# Side-chain replacements in a nanobody against an anti-sigma factor antagonist

The target, an anti-sigma factor antagonist from Planctomycetota: MVVLELSGDIDLHRSVDLRSSLLETLGEQPAVTVINMREVGFMDSSGLATLVEAMQLSRRYGGQLKLVGISRRVRSIFEISRLDKIFQIYDNEAEALSG

The starting nanobody and first template, numbered sequentially along the chain: QVQLVESGGGLVQAGGSLRLSCAASGSISNVLAQGWYRQAPGKQRELVATIFKDGTLQYADSVKGRFTISRDNAKNTVYLQMNSLKPEDTAVYYCRHKLLERGEPQDYWGQGTQVTVSS

Predicted complex (target, then binder):
Amino acid sequence: MVVLELSGDIDLHRSVDLRSSLLETLGEQPAVTVINMREVGFMDSSGLATLVEAMQLSRRYGGQLKLVGISRRVRSIFEISRLDKIFQIYDNEAEALSG
Amino acid sequence: QVQLVESGGGLVQAGGSLRLSCAASGSISNVLAQGWYRQAPGKQRELVATIFKDGTLQYADSVKGRFTISRDNAKNTVYLQMNSLKPEDTAVYYCRHKLLERGEPQDYWGQGTQVTVSS
């Protein structure tokens, strides 16, 4: 199991580098990847697409991808895009580990 | 060629702290990832912590909350602050840099520094 701590705004430019870090992480095929978004203030559609790709890659090798610490603002973006139903979302890392 | 030199290892009692440093020789550009791995006798080398180009931090679950990775780009140095050390943290700690050189990812590893945590 590994924990990624994201911070700042995830826009188109940032999503390129985020994708690279996610691919590096998932290439080691961790059974559980926790993405801590507590310090993420904003995310646009490019960031959402990047997380969807990461979740799909994780599922391909039988792993789980879990999101924690999503602000109300960022969570609304997931809900508007109807992506809240396909991600495992928790309030904190402790809940993600027990769920 | 880039050479990585780890320092700061040693013997410490359980509950204690150590700070590892990884200094890189030469100019570092096109950094993809910088981090720490460790290997205990008879075990496979395992991830400890990584800091990525975009500042994303990665930790193994076993060290999350006790270890903190950071970097000082002006000094070409990556640090690992290790708090609340346990005997199970005993290992050789290796610095790793992944750089993009001429379009190809290249991994560089240091020689390792021994960390021993006594009960």
């Amino acid at each position: 199991m590994v924990v990624l701590e994201l911070s700042g705004d995830i826009d188109l430019h940032r999503s390129v580098d985020l994708r690279s870090s996610l691919l590096e992480t998932l290439g080691e095929q961790p059974a559980v990847t926790v993405i801590n978004m507590r310090e993420v203030g904003f995310m646009d559609s490019s960031g959402l697409a990047t997380l969807v790709e990461a979740m799909q890659l994780s599922r391909r090798y039988g792993g789980q991808l879990k999101l924690v610490g999503i602000s109300r603002r960022v969570r609304s973006i997931f809900e508007i895009s109807r992506l809240d139903k396909i991600f495992q979302i928790y309030d904190n890392e402790a809940e993600a580990l027990s769920g | 060629q880039v050479q990585l030199v780890e320092s700061g290892g040693g013997l410490v009692q359980a509950g204690g702290s150590l700070r590892l440093s990884c200094a890189a020789s030469g100019s570092i550009s096109n950094v993809l990832a910088q981090g720490w791995y460790r290997q205990a006798p008879g075990k496979q080398r395992e991830l400890v912590a990584t800091i990525f180009k975009d500042g994303t931090l990665q930790y193994a679950d076993s060290v999350k909350g006790r270890f903190t990775i950071s970097r000082d780009n002006a000094k070409n140095t990556v640090y690992l602050q290790m708090n609340s050390l346990k005997p199970e943290d005993t290992a050789v700690y290796y610095c790793r840099h992944k750089l993009l050189e001429r379009g190809e990812p290249q991994d560089y590893w240091g020689q390792g520094t021994q960390v021993t945590v006594s009960s």

All structures and binding effects below were computed rather than measured.

1. The variant with phenylalanine 52 to leucine and aspartate 54 to glutamate, both in CDR2, was predicted to bind far worse and was dropped. In the template, Phe52 lay against Ser21 and Glu24 on a target helix, while Asp54 touched that helix's Asp17 and formed a salt bridge with its Arg14. The variant had no reliable pose, and neither the lost ring nor the longer acid could be blamed alone.

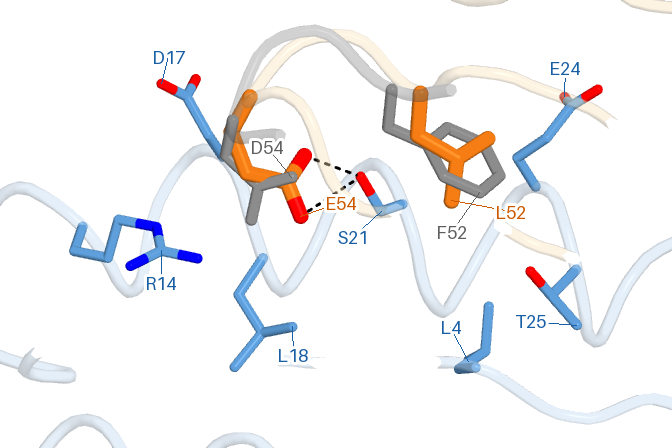
Phenylalanine 52 to leucine and aspartate 54 to glutamate near target Arg14, Asp17, Ser21 and Glu24, with old side chains gray, new ones orange and target residues blue. The close-ups each come from a single predicted structure, whose polar contacts are dashed; the description keeps to bonds found in a majority of the models.

2. Predicted affinity following leucine 57 to tyrosine in CDR2 and lysine 98 to threonine in CDR3 turned out much lower. Leu57 had made a backbone hydrogen bond with Glu5 on a target strand, and Lys98 a salt bridge with target Glu24. The variant's placement was uncertain. Short, neutral threonine cannot form a salt bridge, though the tyrosine may also have hurt.

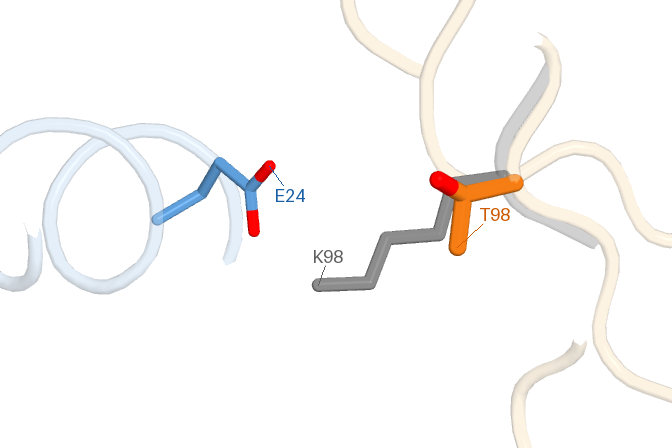
Lysine 98 to threonine beside target Glu24, overlaid on the template's pose.

3. With leucine 57 to glutamate alone, the binder was expected to hold the target far more loosely, and no dependable pose emerged. Leucine's bond to target Glu5 used only the backbone, which glutamate shares. The likelier trouble was a negative charge placed near that acidic residue.

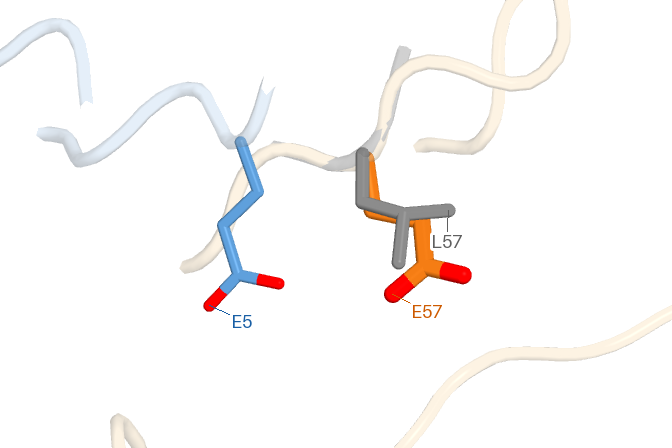
Leucine 57 to glutamate beside target Glu5, overlaid on the template's pose.

4. Replacing tyrosine 59 with arginine in CDR2 raised predicted affinity greatly, and this variant became the template. Tyrosine had rested against target Glu5 and made a backbone hydrogen bond with target Val3. Arginine kept that bond, leaned on Val3 and formed a salt bridge with Glu5, while the binder's Lys64 lost contact with both. The binder's Leu47 and Gln58 also reached target Val2, and its Thr56 reached target Leu6. A long, positive side chain apparently suited this strand, offering both nonpolar surface and a complementary charge.

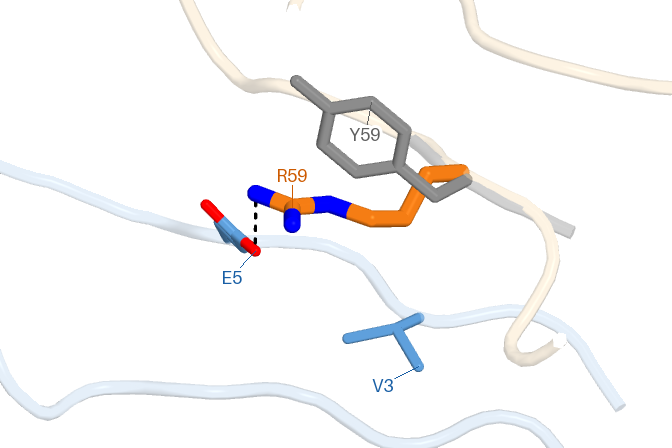
Tyrosine 59 to arginine beside target Val3 and Glu5.

5. In the arginine 59 to proline variant, the modelled bond with the target was far weaker than in the template. No trustworthy pose was found. Proline cannot replace the salt bridge to target Glu5, and its constrained backbone, lacking an amide hydrogen, probably disturbed the pairing with target Val3.

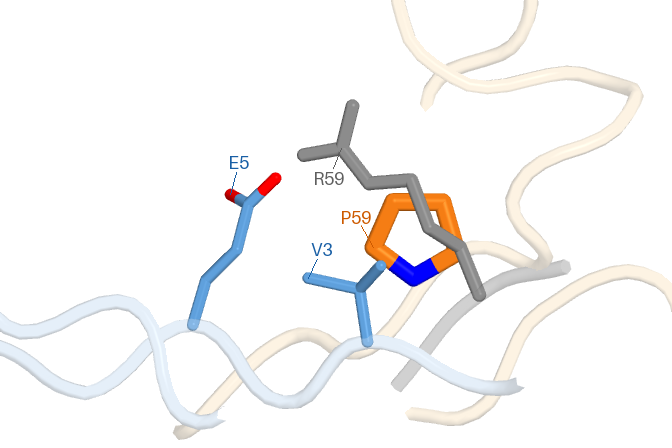
Arginine 59 to proline beside target Val3 and Glu5, overlaid on the template's pose.

6. The variant with aspartate 54 to glycine and glutamine 58 to asparagine, both in CDR2, was predicted to bind worse and was set aside. Asparagine preserved glutamine's contacts with target Val2 and Leu4 and its hydrogen bond to target Thr25. Glycine only grazed target Arg14 and Asp17. The missing salt bridge to Arg14 was a plausible cost, despite a new hydrogen bond from the binder's Tyr37 to target Glu28, but the replacements were not separated.

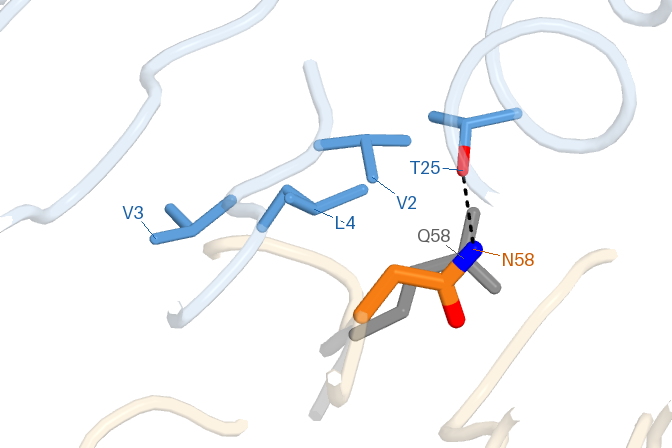
Glutamine 58 to asparagine near target Val2, Leu4 and Thr25.

7. Computed affinity after phenylalanine 52 to tyrosine came out much lower. The ring still met target Ser21 and Glu24, and tyrosine added a hydrogen bond to target Thr25. Elsewhere in the binder, Tyr37 bonded to target Glu28 and Gln58 lost touch with target Val2. These contacts did not explain so large a fall.

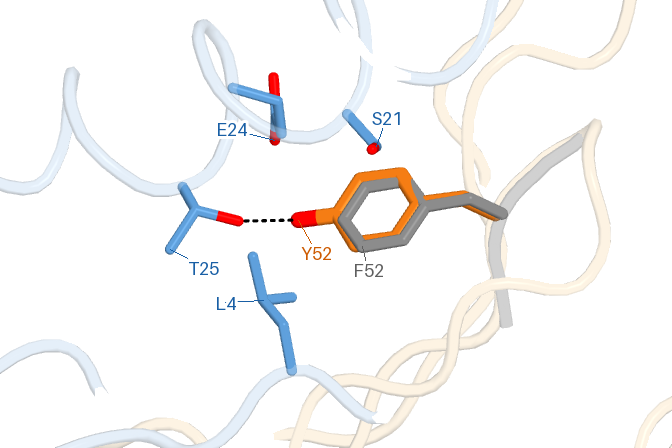
Phenylalanine 52 to tyrosine near target Ser21, Glu24 and Thr25.

8. With leucine 57 to tyrosine and glutamine 58 to tyrosine, the binder was predicted to grip the target far more loosely. The original pair had joined the target's strand, through Val2, Leu4 and Glu5, and its helix, through Thr25. The variant could not be placed with confidence. Adjacent bulky rings may have crowded this junction, though either could have been responsible.

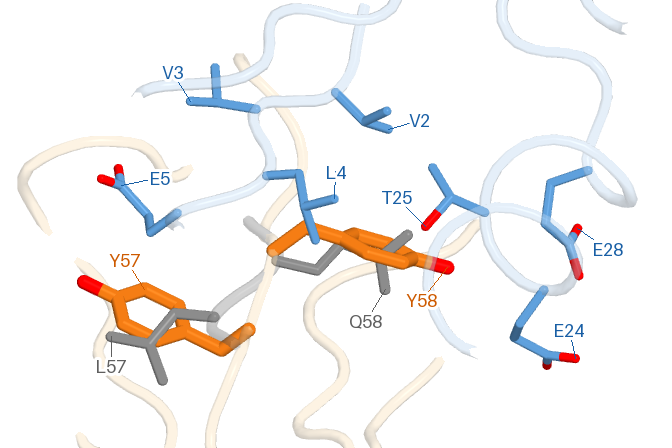
Leucine 57 to tyrosine and glutamine 58 to tyrosine near target Val2, Leu4, Glu5 and Thr25.

9. Changing phenylalanine 52 to leucine and aspartate 54 to histidine lowered predicted affinity sharply. Leucine still touched target Ser21 but no longer Glu24. Histidine hydrogen-bonded to target Asp17 but gave up the salt bridge with Arg14. The binder's Thr56 gained a hydrogen bond to target Ser21 and left Leu6. The new bonds apparently did not compensate for the losses.

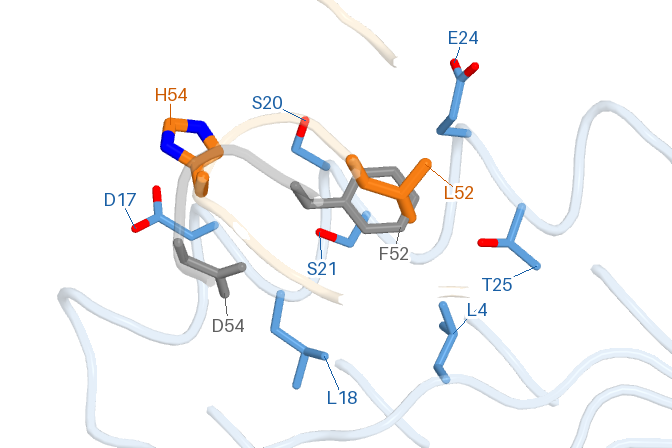
Phenylalanine 52 to leucine and aspartate 54 to histidine near target Asp17, Ser21 and Glu24.

10. In the variant with aspartate 54 to serine and arginine 59 to threonine, modelled binding was much weaker than in the template. Serine scarcely reached target Arg14 and Asp17, and threonine kept only the backbone bond to target Val3. The binder's Lys64 resumed its salt bridge with target Glu5, but this seemed a poor substitute for the charge pairs lost at both positions.

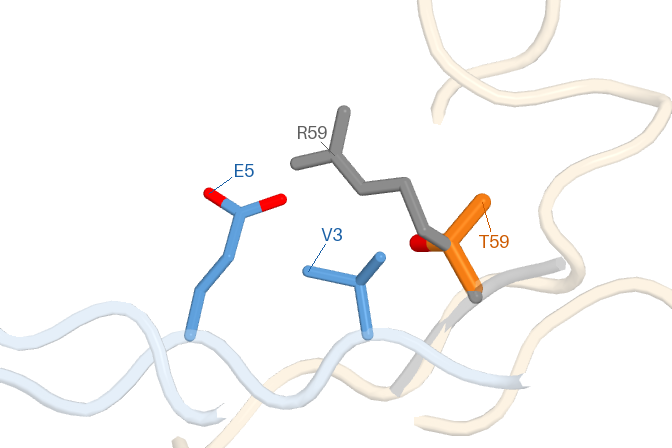
Arginine 59 to threonine beside target Val3 and Glu5.

11. The variant with aspartate 54 to tyrosine and leucine 57 to tyrosine was expected to bind far worse and was discarded. Tyr54 lay against target His13 and Asp17, without the bridge to Arg14. Tyr57 kept the backbone bond to target Glu5 and also rested against it. The binder's Lys53, Tyr54 and Thr56 all gained hydrogen bonds to target Asp17, so extra contacts alone did not ensure a better prediction.

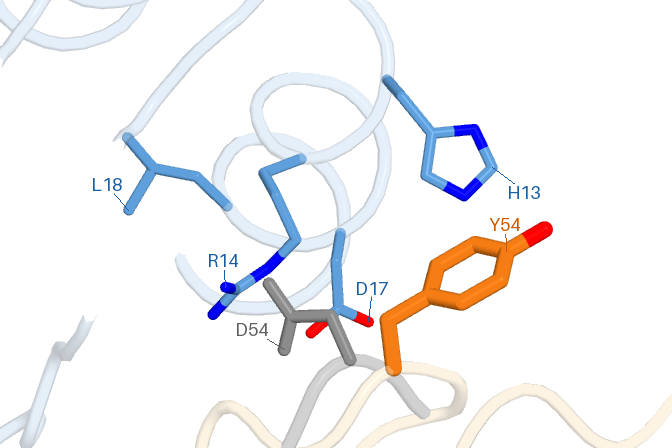
Aspartate 54 to tyrosine near target His13, Arg14 and Asp17.

12. Predicted affinity following aspartate 54 to asparagine and arginine 59 to valine turned out far lower, with no settled pose. Asparagine resembles aspartate without its charge, and valine is short and nonpolar. Neither could supply the former salt bridges to target Arg14 and Glu5, which probably contributed.

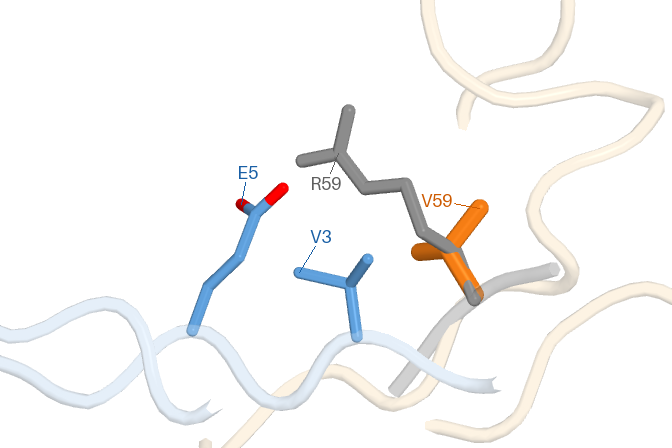
Arginine 59 to valine beside target Val3 and Glu5.

13. With arginine 59 to aspartate, the binder was computed to attach far more loosely, and its pose was unresolved. Reversing the charge likely turned attraction to target Glu5 into repulsion, echoing glutamate 57 along the same strand.

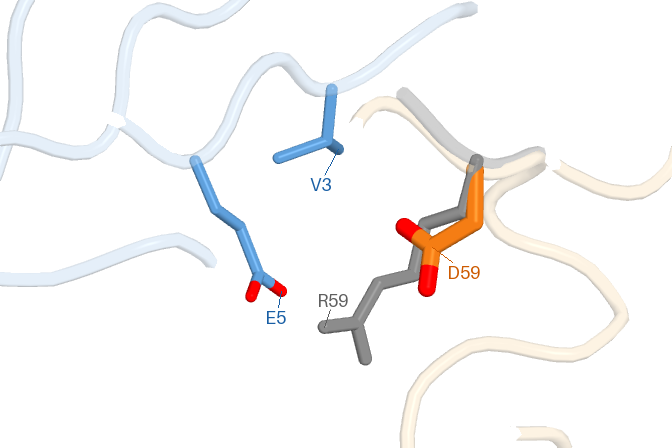
Arginine 59 to aspartate beside target Val3 and Glu5, overlaid on the template's pose.

14. Together, glutamine 58 to leucine and lysine 98 to arginine raised predicted affinity, and both passed into the template. Leucine traded the hydrogen bond to target Thr25 for close contact with it, while staying against the nonpolar target Val2 and Leu4. Arginine retained the salt bridge to target Glu24 and lay snugly against it. The binder's Phe52 now reached target Leu4, although its Asp54 sat near the like-charged target Asp17. Better packing was a plausible cause, but neither replacement was tested alone.

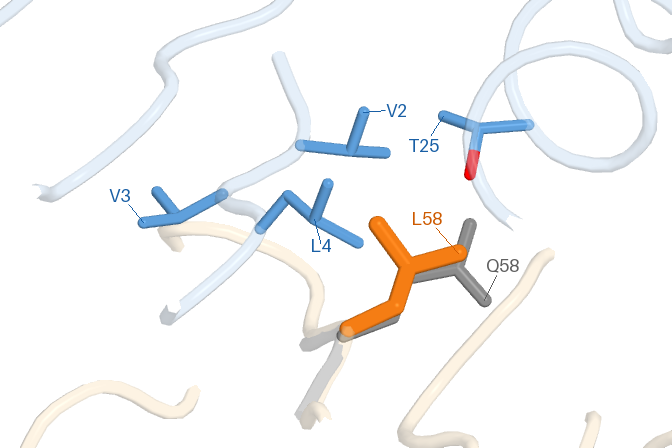
Glutamine 58 to leucine near target Val2, Leu4 and Thr25.

15. In the variant with valine 31 to isoleucine in CDR1 and arginine 59 to tyrosine, the predicted association was far weaker than in the template. Position 31 made no lasting target contact with either residue. Tyrosine kept the backbone bond to target Val3 and touched Glu5, but lost the salt bridges that arginine by now made with target Glu5 and Glu93. The binder's Leu47 also left target Val2. Given step 4, losing arginine was the likelier cause.

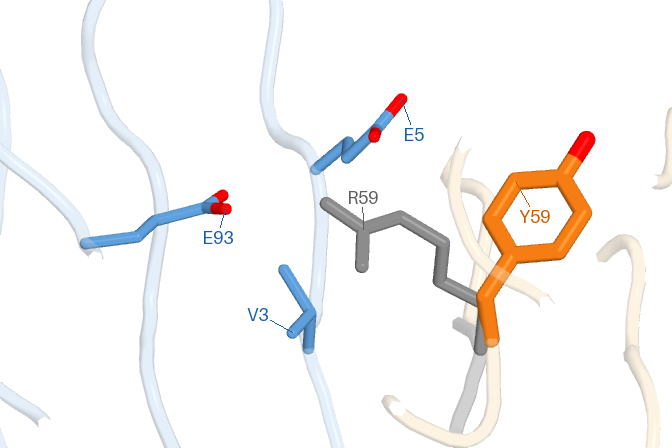
Arginine 59 to tyrosine near target Val3, Glu5 and Glu93.

16. The variant with aspartate 54 to glutamate and arginine 98 to threonine was predicted to bind much worse and was rejected. It had no convincing pose. Threonine removed the charge facing target Glu24, and glutamate lengthened the acid between target Arg14 and Asp17. Each replacement had appeared in an earlier unfavorable pair, so their shares remained unclear.

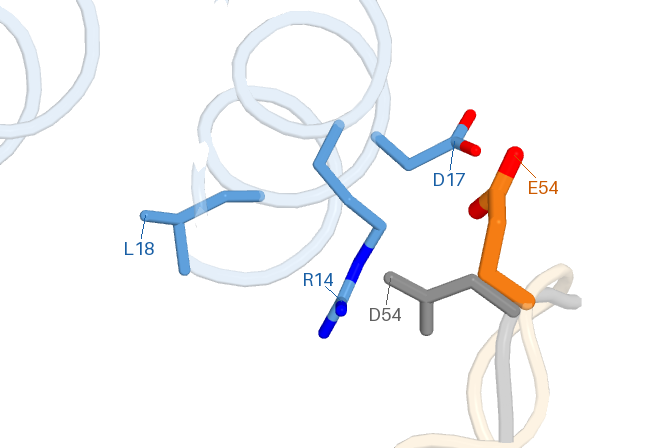
Aspartate 54 to glutamate near target Arg14 and Asp17, overlaid on the template's pose.

17. Computed affinity after leucine 57 to lysine was about unchanged, and the template kept leucine. Lysine preserved the backbone bond to target Glu5 without forming a salt bridge. Set beside step 3, this suggested that the position tolerated a positive charge much better than a negative one, yet gained nothing from it.

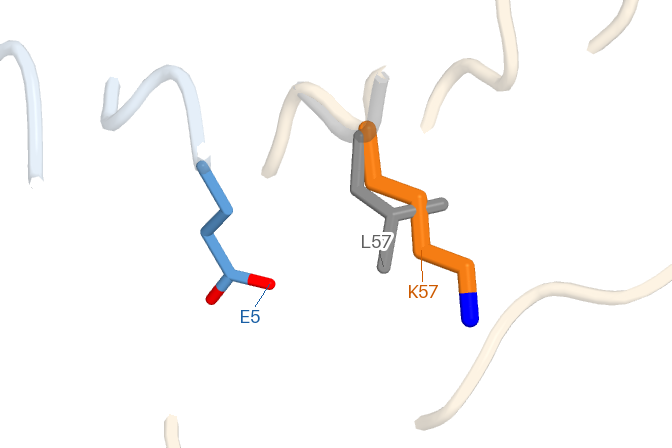
Leucine 57 to lysine beside target Glu5.

18. With leucine 32 to isoleucine and alanine 33 to serine, both in CDR1, the binder was predicted to hold the target more tightly, and both were kept. Leu32 had made no persistent contact, whereas isoleucine brushed target Ser20 and Glu24. Ala33 had only skimmed Glu24, and serine hydrogen-bonded to it. That small hydroxyl-bearing side chain offered the clearer explanation, though its effect was not isolated.

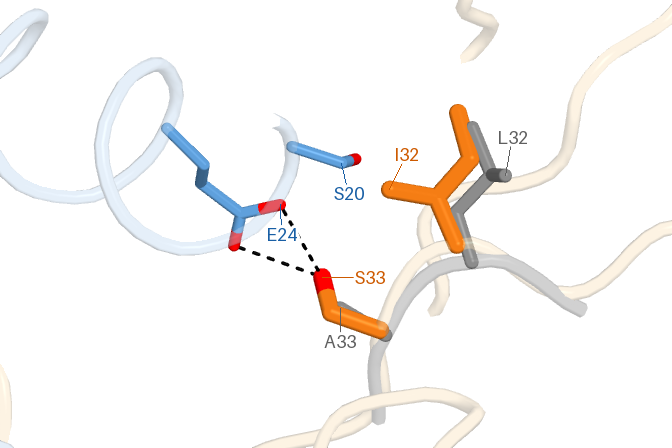
Leucine 32 to isoleucine and alanine 33 to serine near target Ser20 and Glu24.

The best design overall carried Ile32, Ser33, Leu58, Arg59 and Arg98. It had a confidently modelled interface and was predicted to bind far better than the starting nanobody.

Its sequence: QVQLVESGGGLVQAGGSLRLSCAASGSISNVISQGWYRQAPGKQRELVATIFKDGTLLRADSVKGRFTISRDNAKNTVYLQMNSLKPEDTAVYYCRHRLLERGEPQDYWGQGTQVTVSS

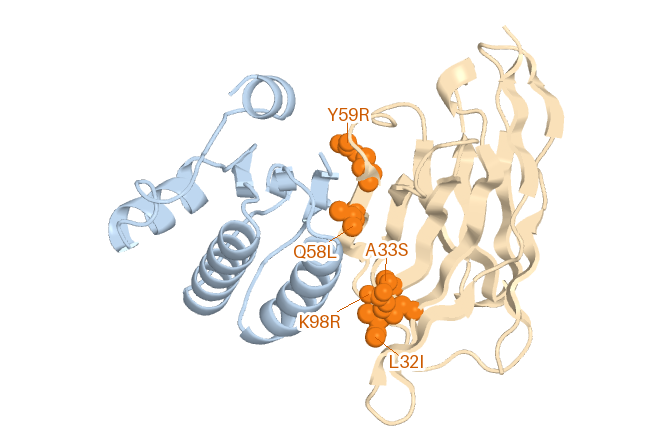
The final complex, with the target pale blue, the binder pale orange and side chains that differ from the start shown as orange spheres.

Along the target's N-terminal stretch, the predictions favored backbone pairing of binder positions 57, 59 and 61 with target Glu5, Val3 and Met1. The clearest preference was for arginine at binder position 59, reaching target Glu5 and Glu93. Leucine or lysine served at 57, and the best design covered target Val2 and Leu4 with nonpolar Leu47, Phe52 and Leu58.

On the target's helix, the predictions favored surrounding Glu24 with positive charges and hydrogen-bond donors, here the binder's Arg96, Arg98 and Ser33. The binder's Lys53 and Asp54 complemented target Asp17 and Arg14. Every variant lacking Asp54 fared worse, although each carried another replacement, and support for Ile32, Ser33, Leu58 and Arg98 likewise came only from pairs.

The predictions argued against acids at binder positions 57 and 59, proline at 59 and tyrosine at 52. Less directly, they disfavored leucine at 52, tyrosine at 57, and trading the charges at 54, 59 or 98 for neutral side chains.